The target is a blue light sensor protein from Sphingobacteriaceae.

Target sequence: MYNLIYISTATNLFTEYELMDLLDASRANNLKHNVTGMLLYAEGTFIQVLEGDLEQVNKVLAKIANDRRHKNIIELASGPVEKRNFPDWSMGFASVNADILKEFEGYVNPVDKDFIKTNNTNAAVVMLKSFAENNKLN

Starting nanobody, numbered sequentially along the chain: QVQLVESGGGLVQPGGSLRLSCAASGFTFSDYIMTWVRQAPGKGPEWIAVILPNGFVIRTDSTKGRFTISRDNAKNTLYLQMTSLKPEDTALYYCAKLEPGGSPLKYRGPGTQVTVSS

The two are predicted to dock like this:
Amino acid sequence: MYNLIYISTATNLFTEYELMDLLDASRANNLKHNVTGMLLYAEGTFIQVLEGDLEQVNKVLAKIANDRRHKNIIELASGPVEKRNFPDWSMGFASVNADILKEFEGYVNPVDKDFIKTNNTNAAVVMLKSFAENNKLN
Amino acid sequence: QVQLVESGGGLVQPGGSLRLSCAASGFTFSDYIMTWVRQAPGKGPEWIAVILPNGFVIRTDSTKGRFTISRDNAKNTLYLQMTSLKPEDTALYYCAKLEPGGSPLKYRGPGTQVTVSS
């Protein structure tokens, strides 16, 4: 089992419709590769933890690297993990329509307390929590 | 030519504070992700924190919230405010400019020594 965390910059700010399209497409693709994790978006910045088999994580990351909707993709940490920390791939972003969006599979409202529920001290998990806490996602 | 020059290190007693600075030149500082890394004697490099162009911060758990990264894009300067210093914080501290797809330590300064000792 392997995980990594990367950060990137959107080429243009995403609309809510574009974020929902990204959620649906990413969730479908990542499940096909048995890759789980969590993607957060705020103000043109993406941060994502990916979890899975090393080969499959690298395949998903290669698709992500070729997506023209973001740039400046930087891997912040990677390594082996004993178990998945985000077994149901999800995506978080702030929305005035969060009550409606809660009905969609894979959406997490970053305003909710403890939306990142793992207590793991893994570097990628700690960095994802730090992003959410220090950049006003929750 | 990328240049990064760290300053502000020195000898400090346990419980003390230091503010490290990193003067940057040779690139558009405000466009880049910046980081602080430390390396203790006999150990590999340890990431402390990352700060994005827009001021978003990502920290590792290694300092337990005692260190604060910040940047002043108008002055091309990166900062690390260190508090409640402990002997295990003794290390060479250096800043680095992160490149997309490249080695995270390719563009770094020579570092500034922090020694925490009574």
């Amino acid at each position: 089992m392997y995980n990594l965390i990367y950060i990137s910059t959107a080429t243009n700010l995403f609309t809510e419709y574009e974020l929902m399209d990204l959620l649906d497409a990413s969730r479908a693709n990542n499940l096909k590769h048995n890759v789980t994790g969590m993607l957060l978006y705020a103000e043109g910045t993406f941060i994502q933890v990916l979890e899975g088999d090393l080969e499959q994580v690298n395949k998903v990351l290669a698709k992500i690297a070729n997506d023209r909707r973001h740039k400046n993709i930087i891997e912040l940490a990677s390594g082996p993990v004993e178990k998945r920390n985000f077994p149901d791939w999800s995506m978080g972003f702030a929305s005035v329509n969060a009550d409606i969006l809660k009905e969609f599979e894979g959406y997490v409202n970053p305003v909710d307390k403890d939306f990142i529920k793992t207590n793991n001290t893994n570097a990628a998990v700690v960095m994802l929590k730090s992003f959410a806490e220090n950049n006003k996602l929750n | 030519q990328v240049q990064l020059v760290e300053s502000g290190g020195g000898l400090v007693q346990p419980g003390g504070s230091l503010r490290l600075s990193c003067a940057a030149s040779g690139f558009t500082f405000s466009d880049y992700i910046m980081t602080w890394v430390r390396q203790a004697p006999g150990k590999g490099p340890e990431w402390i924190a990352v700060i994005l162009p827009n001021g978003f911060v990502i920290r590792t758990d290694s300092t337990k919230g005692r260190f604060t990264i910040s940047r002043d894009n108008a002055k091309n300067t990166l900062y690390l405010q260190m508090t409640s210093l402990k002997p295990e914080d003794t290390a060479l501290y250096y800043c680095a400019k992160l490149e997309p797809g490249g080695s995270p330590l390719k563009y770094r300064g020579p570092g500034t020594q922090v020694t925490v000792s009574s």

Nothing here is measured: every structure and every effect on binding comes from a prediction model.

In round 1, p.Leu98Asp may render the binder far less potent than the starting sequence. Leu98 in CDR3 rests against the target's Ile74, and with aspartate there is no reliable pose. A charge beside that hydrophobic side chain is the likely problem.

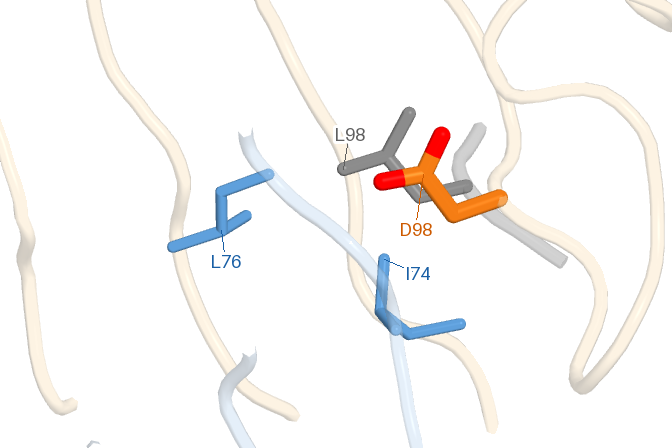
The p.Leu98Asp site, with the old side chain gray, the new one orange, and target residues Ile74 and Leu76 blue. In every panel, a dashed line is a polar contact in that particular model; the discussion ignores those that don't recur across predictions.

Round 2, p.Ile58Phe, leaves a weaker predicted binder. Ile58 in CDR2 sits among the target's Ile7, Ile47, Met127 and Phe131. The mutant cannot be placed confidently, perhaps because a ring is too bulky for this hydrophobic cluster.

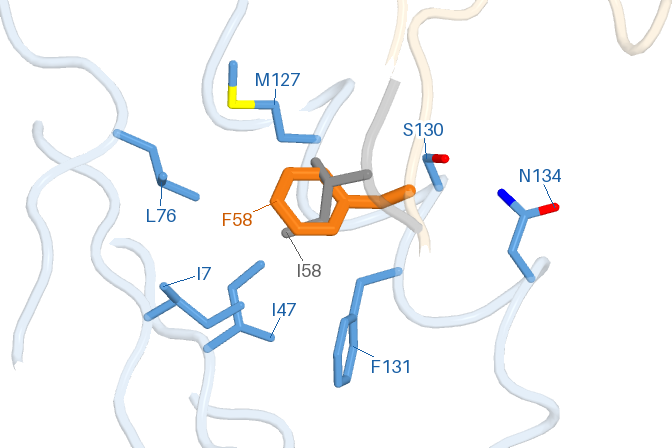
The p.Ile58Phe site with target residues including Ile7, Ile47, Met127 and Phe131.

If the binder takes p.Leu52Phe in round 3, the complex is expected to form much less readily. Leu52 in CDR2 lies against the target's Ile7 and Thr45. Phenylalanine keeps the hydrophobic character but gives no trustworthy pose, which suggests limited room.

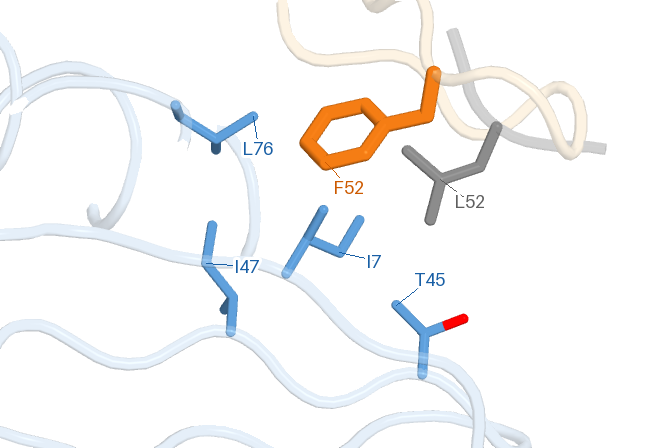
Mutation p.Leu52Phe beside target Ile7, Thr45, Ile47 and Leu76.

Round 4 looks at p.Leu52Gln. Predicted call: reduced binding. Glutamine is nearer leucine's size, yet the pose is again uncertain. Its polar amide is probably a poor partner for the target's Ile7.

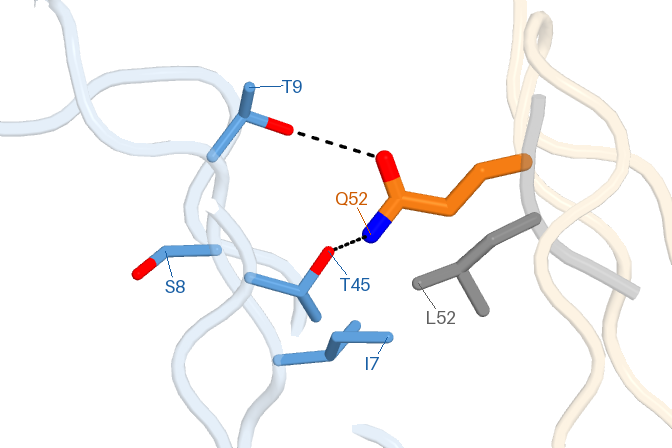
Mutation p.Leu52Gln with target Ile7, Ser8, Thr9 and Thr45.

In round 5, p.Gly55His may leave the binder about as potent as the parent sequence, which stays unchanged. Glycine and histidine both only graze the target's Asn135, so the added CDR2 side chain seems to find little to grip.

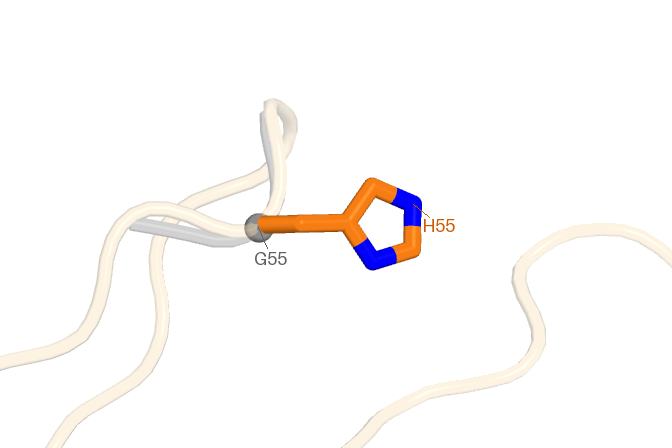
The p.Gly55His site, with no target residue near enough to draw.

Round 6, p.Leu52Ile, gives a weaker binder in the model. Leucine's fit against target Ile7 and Thr45 gives way to an uncertain pose. Since the mutation merely moves a branch toward the backbone, shape appears to matter as well as hydrophobicity.

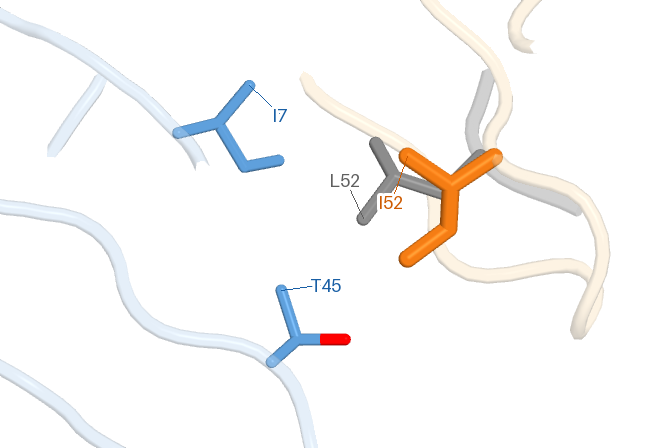
Mutation p.Leu52Ile next to target Ile7 and Thr45.

With p.Arg59Phe in round 7, the complex is predicted to form more readily, and this becomes the parent sequence. Either residue at this CDR2 position hydrogen bonds through its backbone to the target's Ser130. The new contact is nearby, where binder Val57 settles against target Asn134, so phenylalanine may help seat this stretch of the binder.

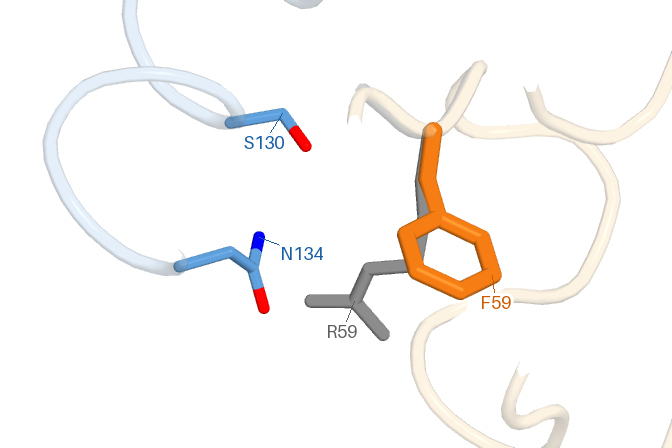
The p.Arg59Phe site with target Ser130 and Asn134.

Round 8 tries p.Leu52Gly, and the prediction is reduced binding. Glycine gives up the packing on target Ile7 and Thr45. Binder Phe56 shifts from target Ala42, Glu43 and Asn135 toward Ile7, while binder Asn54 gains a hydrogen bond to the backbone of Glu43. That rearrangement apparently cannot replace the missing leucine.

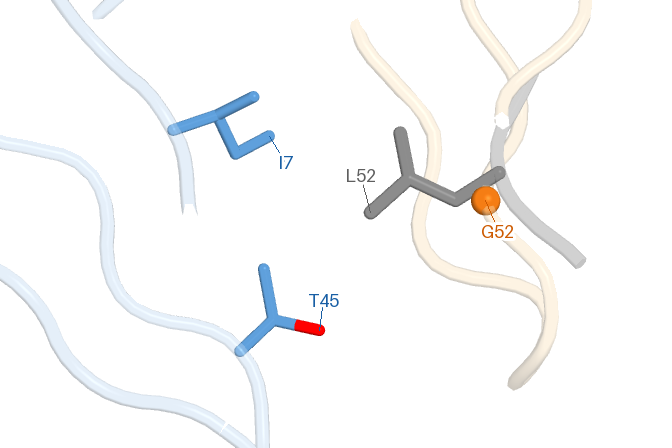
Mutation p.Leu52Gly beside target Ile7 and Thr45.

In round 9, p.Phe56Val may make the binder far less potent than the parent sequence. The Phe56 ring in CDR2 spans the target's Ala42, Glu43, Thr45, Phe131 and Asn135. Valine yields no dependable pose and is presumably too short to bridge them.

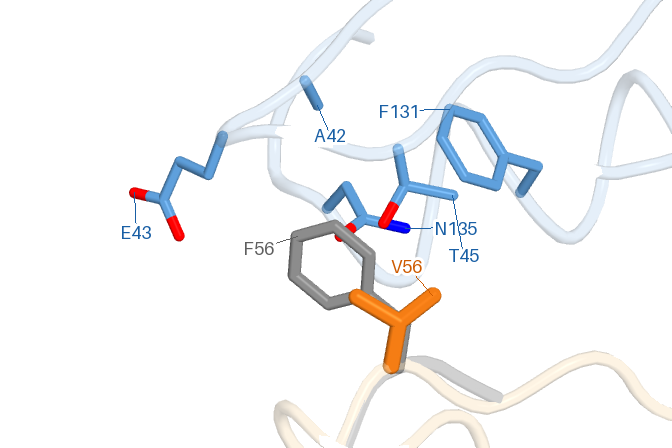
Mutation p.Phe56Val among target Ala42, Glu43, Thr45, Phe131 and Asn135.

Round 10, p.Asn54Ser, leaves the nanobody a weaker predicted binder. Asn54 in CDR2 hydrogen bonds to the target's Thr45, whereas serine hardly reaches it. Being polar is probably not enough without asparagine's length.

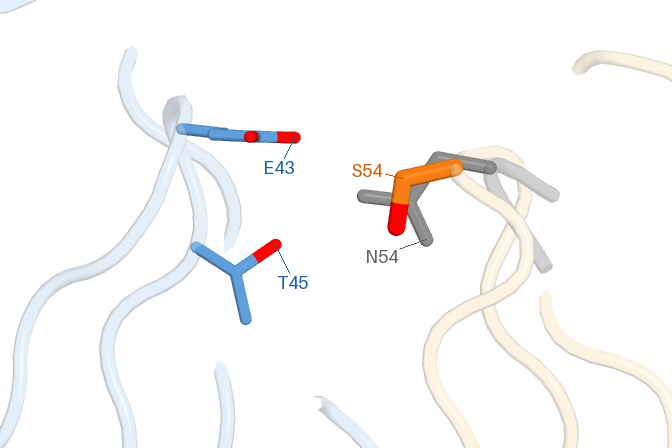
The p.Asn54Ser site with target Glu43 and Thr45.

If the binder takes p.Ile58Val in round 11, the complex is expected to form more readily, and the mutation joins Phe59 in the parent sequence. Valine keeps the contacts with target Met127 and Phe131, while binder Ile33 loses touch with target Ile7. The contacts don't explain the gain, though a preference for less bulk would also fit round 2.

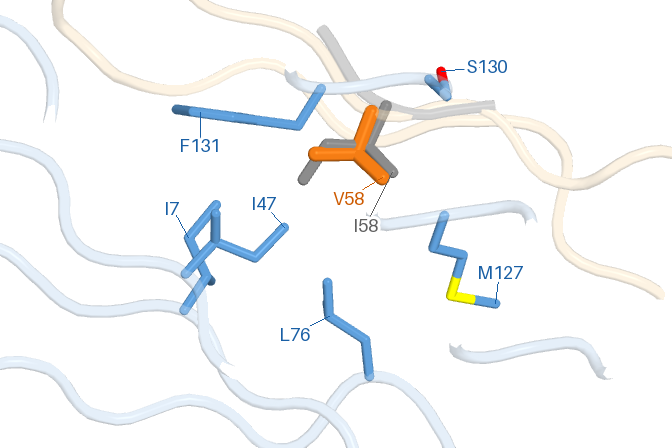
Mutation p.Ile58Val with target residues including Ile7, Leu76, Met127 and Phe131.

Round 12 looks at the reversion p.Phe59Arg. Predicted call: greatly reduced binding. The backbone hydrogen bond to target Ser130 survives, so that contact cannot account for the drop. Phenylalanine is thus favored over arginine with either isoleucine or valine next door.

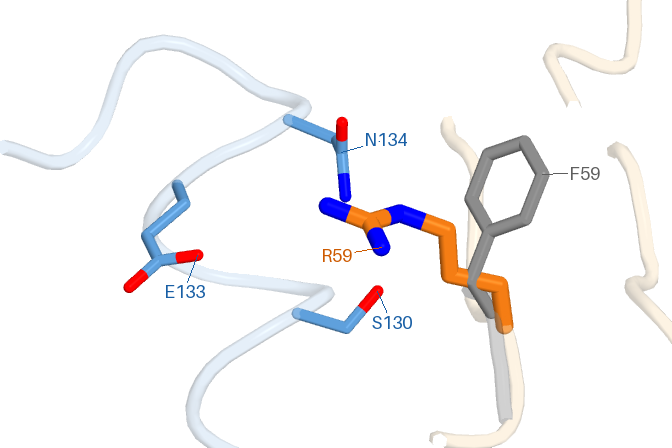
The p.Phe59Arg site with target Ser130, Glu133 and Asn134.

In round 13, p.Phe56Leu may render the binder much less potent than the parent sequence. Leucine still meets target Thr45, Phe131 and Asn135 but loses Ala42 and Glu43, and binder Asn54 loses its hydrogen bond to Thr45. Taken with the valine result, this suggests that the broad ring is needed to cover the patch.

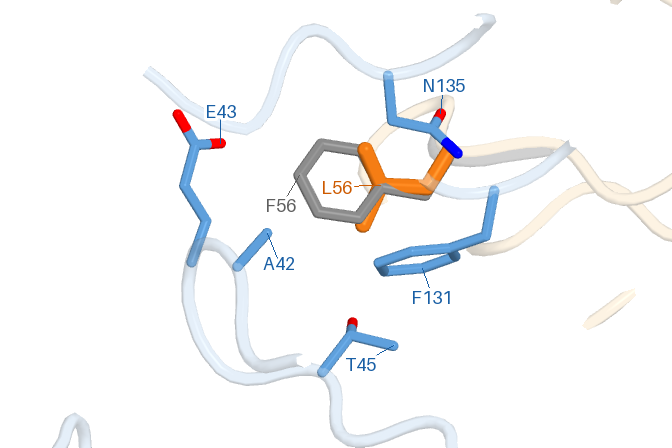
Mutation p.Phe56Leu among target Ala42, Glu43, Thr45, Phe131 and Asn135.

Round 14, p.Ile33Tyr, leaves a much stronger predicted binder and is carried forward. In the parent sequence, this CDR1 isoleucine touches only the target's Ile74. Tyrosine lies against Ile7, Asn72 and Ile74, and hydrogen bonds to the Thr9 side chain and the backbones of Thr9 and Asn72. A ring tipped with a hydroxyl seems well suited to a hydrophobic surface with a polar rim, even though binder framework residue Trp47 loses contact with target Met127.

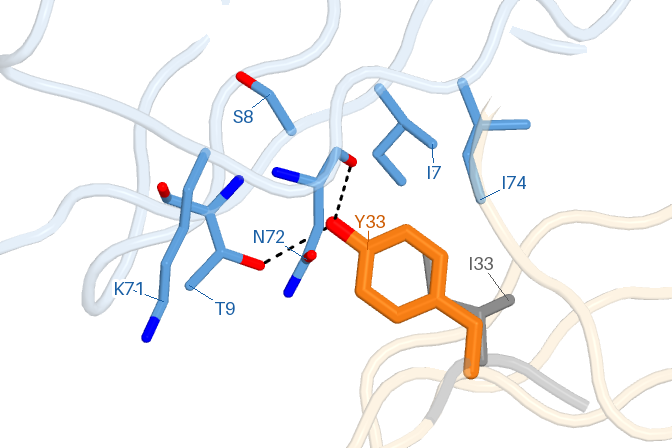
Mutation p.Ile33Tyr with target residues including Ile7, Thr9, Asn72 and Ile74.

With p.Val57Lys in round 15, the modelled complex forms about as readily, and valine stays. Both CDR2 residues lean on target Asn134 and make a backbone hydrogen bond to Asn135, which may explain the tolerance. Binder Trp47 regains target Met127 without evident benefit.

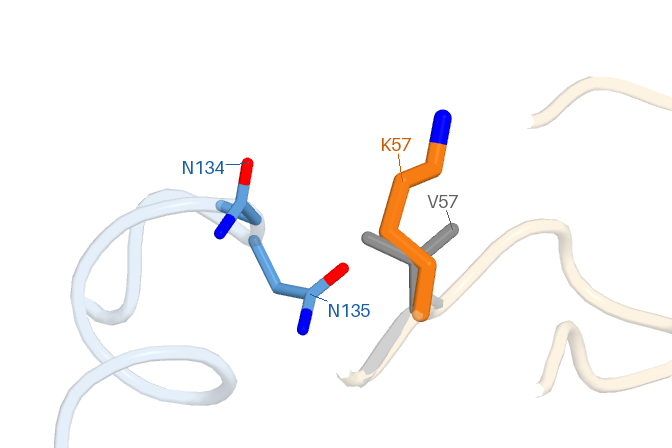
The p.Val57Lys site with target Asn134 and Asn135.

Round 16 tries p.Phe59Leu, and the prediction is reduced binding. Phe59 by now rests on target Asn134 as well as bonding to Ser130, and leucine does both too. The contacts leave the difference unexplained, though a flat ring may fit this helix surface better.

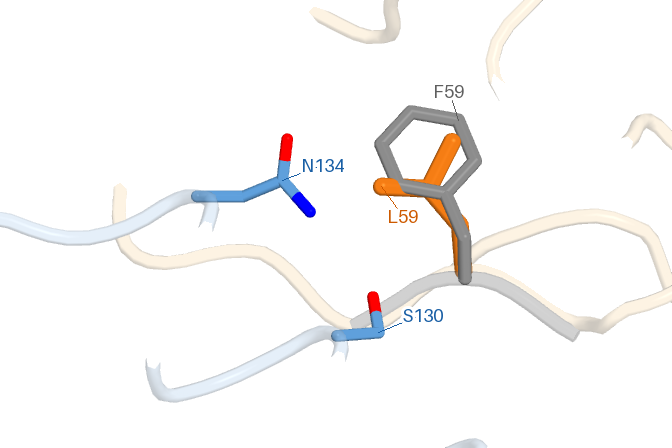
Mutation p.Phe59Leu beside target Ser130 and Asn134.

The best design overall is p.Ile33Tyr + p.Ile58Val + p.Arg59Phe, which has a confidently modelled interface and is predicted to bind far better than the start: QVQLVESGGGLVQPGGSLRLSCAASGFTFSDYYMTWVRQAPGKGPEWIAVILPNGFVVFTDSTKGRFTISRDNAKNTLYLQMTSLKPEDTALYYCAKLEPGGSPLKYRGPGTQVTVSS

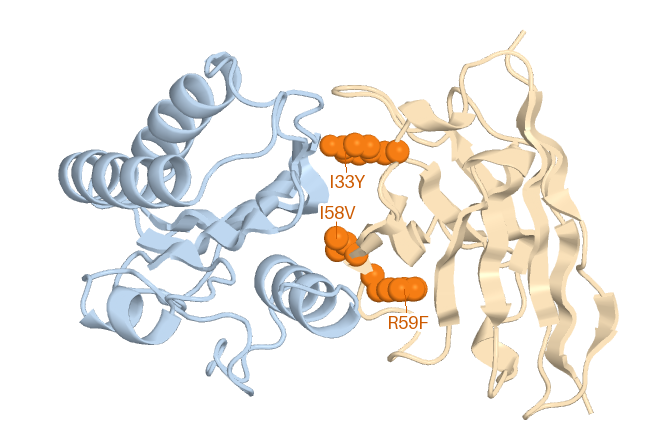
The whole final complex, with the target pale blue, the binder pale orange, and the side chains from p.Ile33Tyr + p.Ile58Val + p.Arg59Phe as orange spheres.

For this target, the predictions favor closely fitted hydrophobic side chains in CDR2, edged with hydrogen bonds. On the binder, that means leucine at 52 against target Ile7 and Thr45, asparagine at 54 to reach Thr45, and phenylalanine at 56 spanning from Ala42 to Phe131. A compact valine suits binder position 58, against target Leu76, Met127 and Phe131, and phenylalanine suits 59, beside target Ser130 and Asn134. In CDR1, tyrosine at 33 gives the largest predicted gain, combining packing with hydrogen bonds to target Thr9 and Asn72.

Binder positions 55 and 57 tolerate the substitutions tried but gain nothing from them. The predictions argue against aspartate at 98, a bulky ring at 58, smaller side chains at 54 or 56, giving up the ring at 59, and changing the size, branching or polarity of Leu52.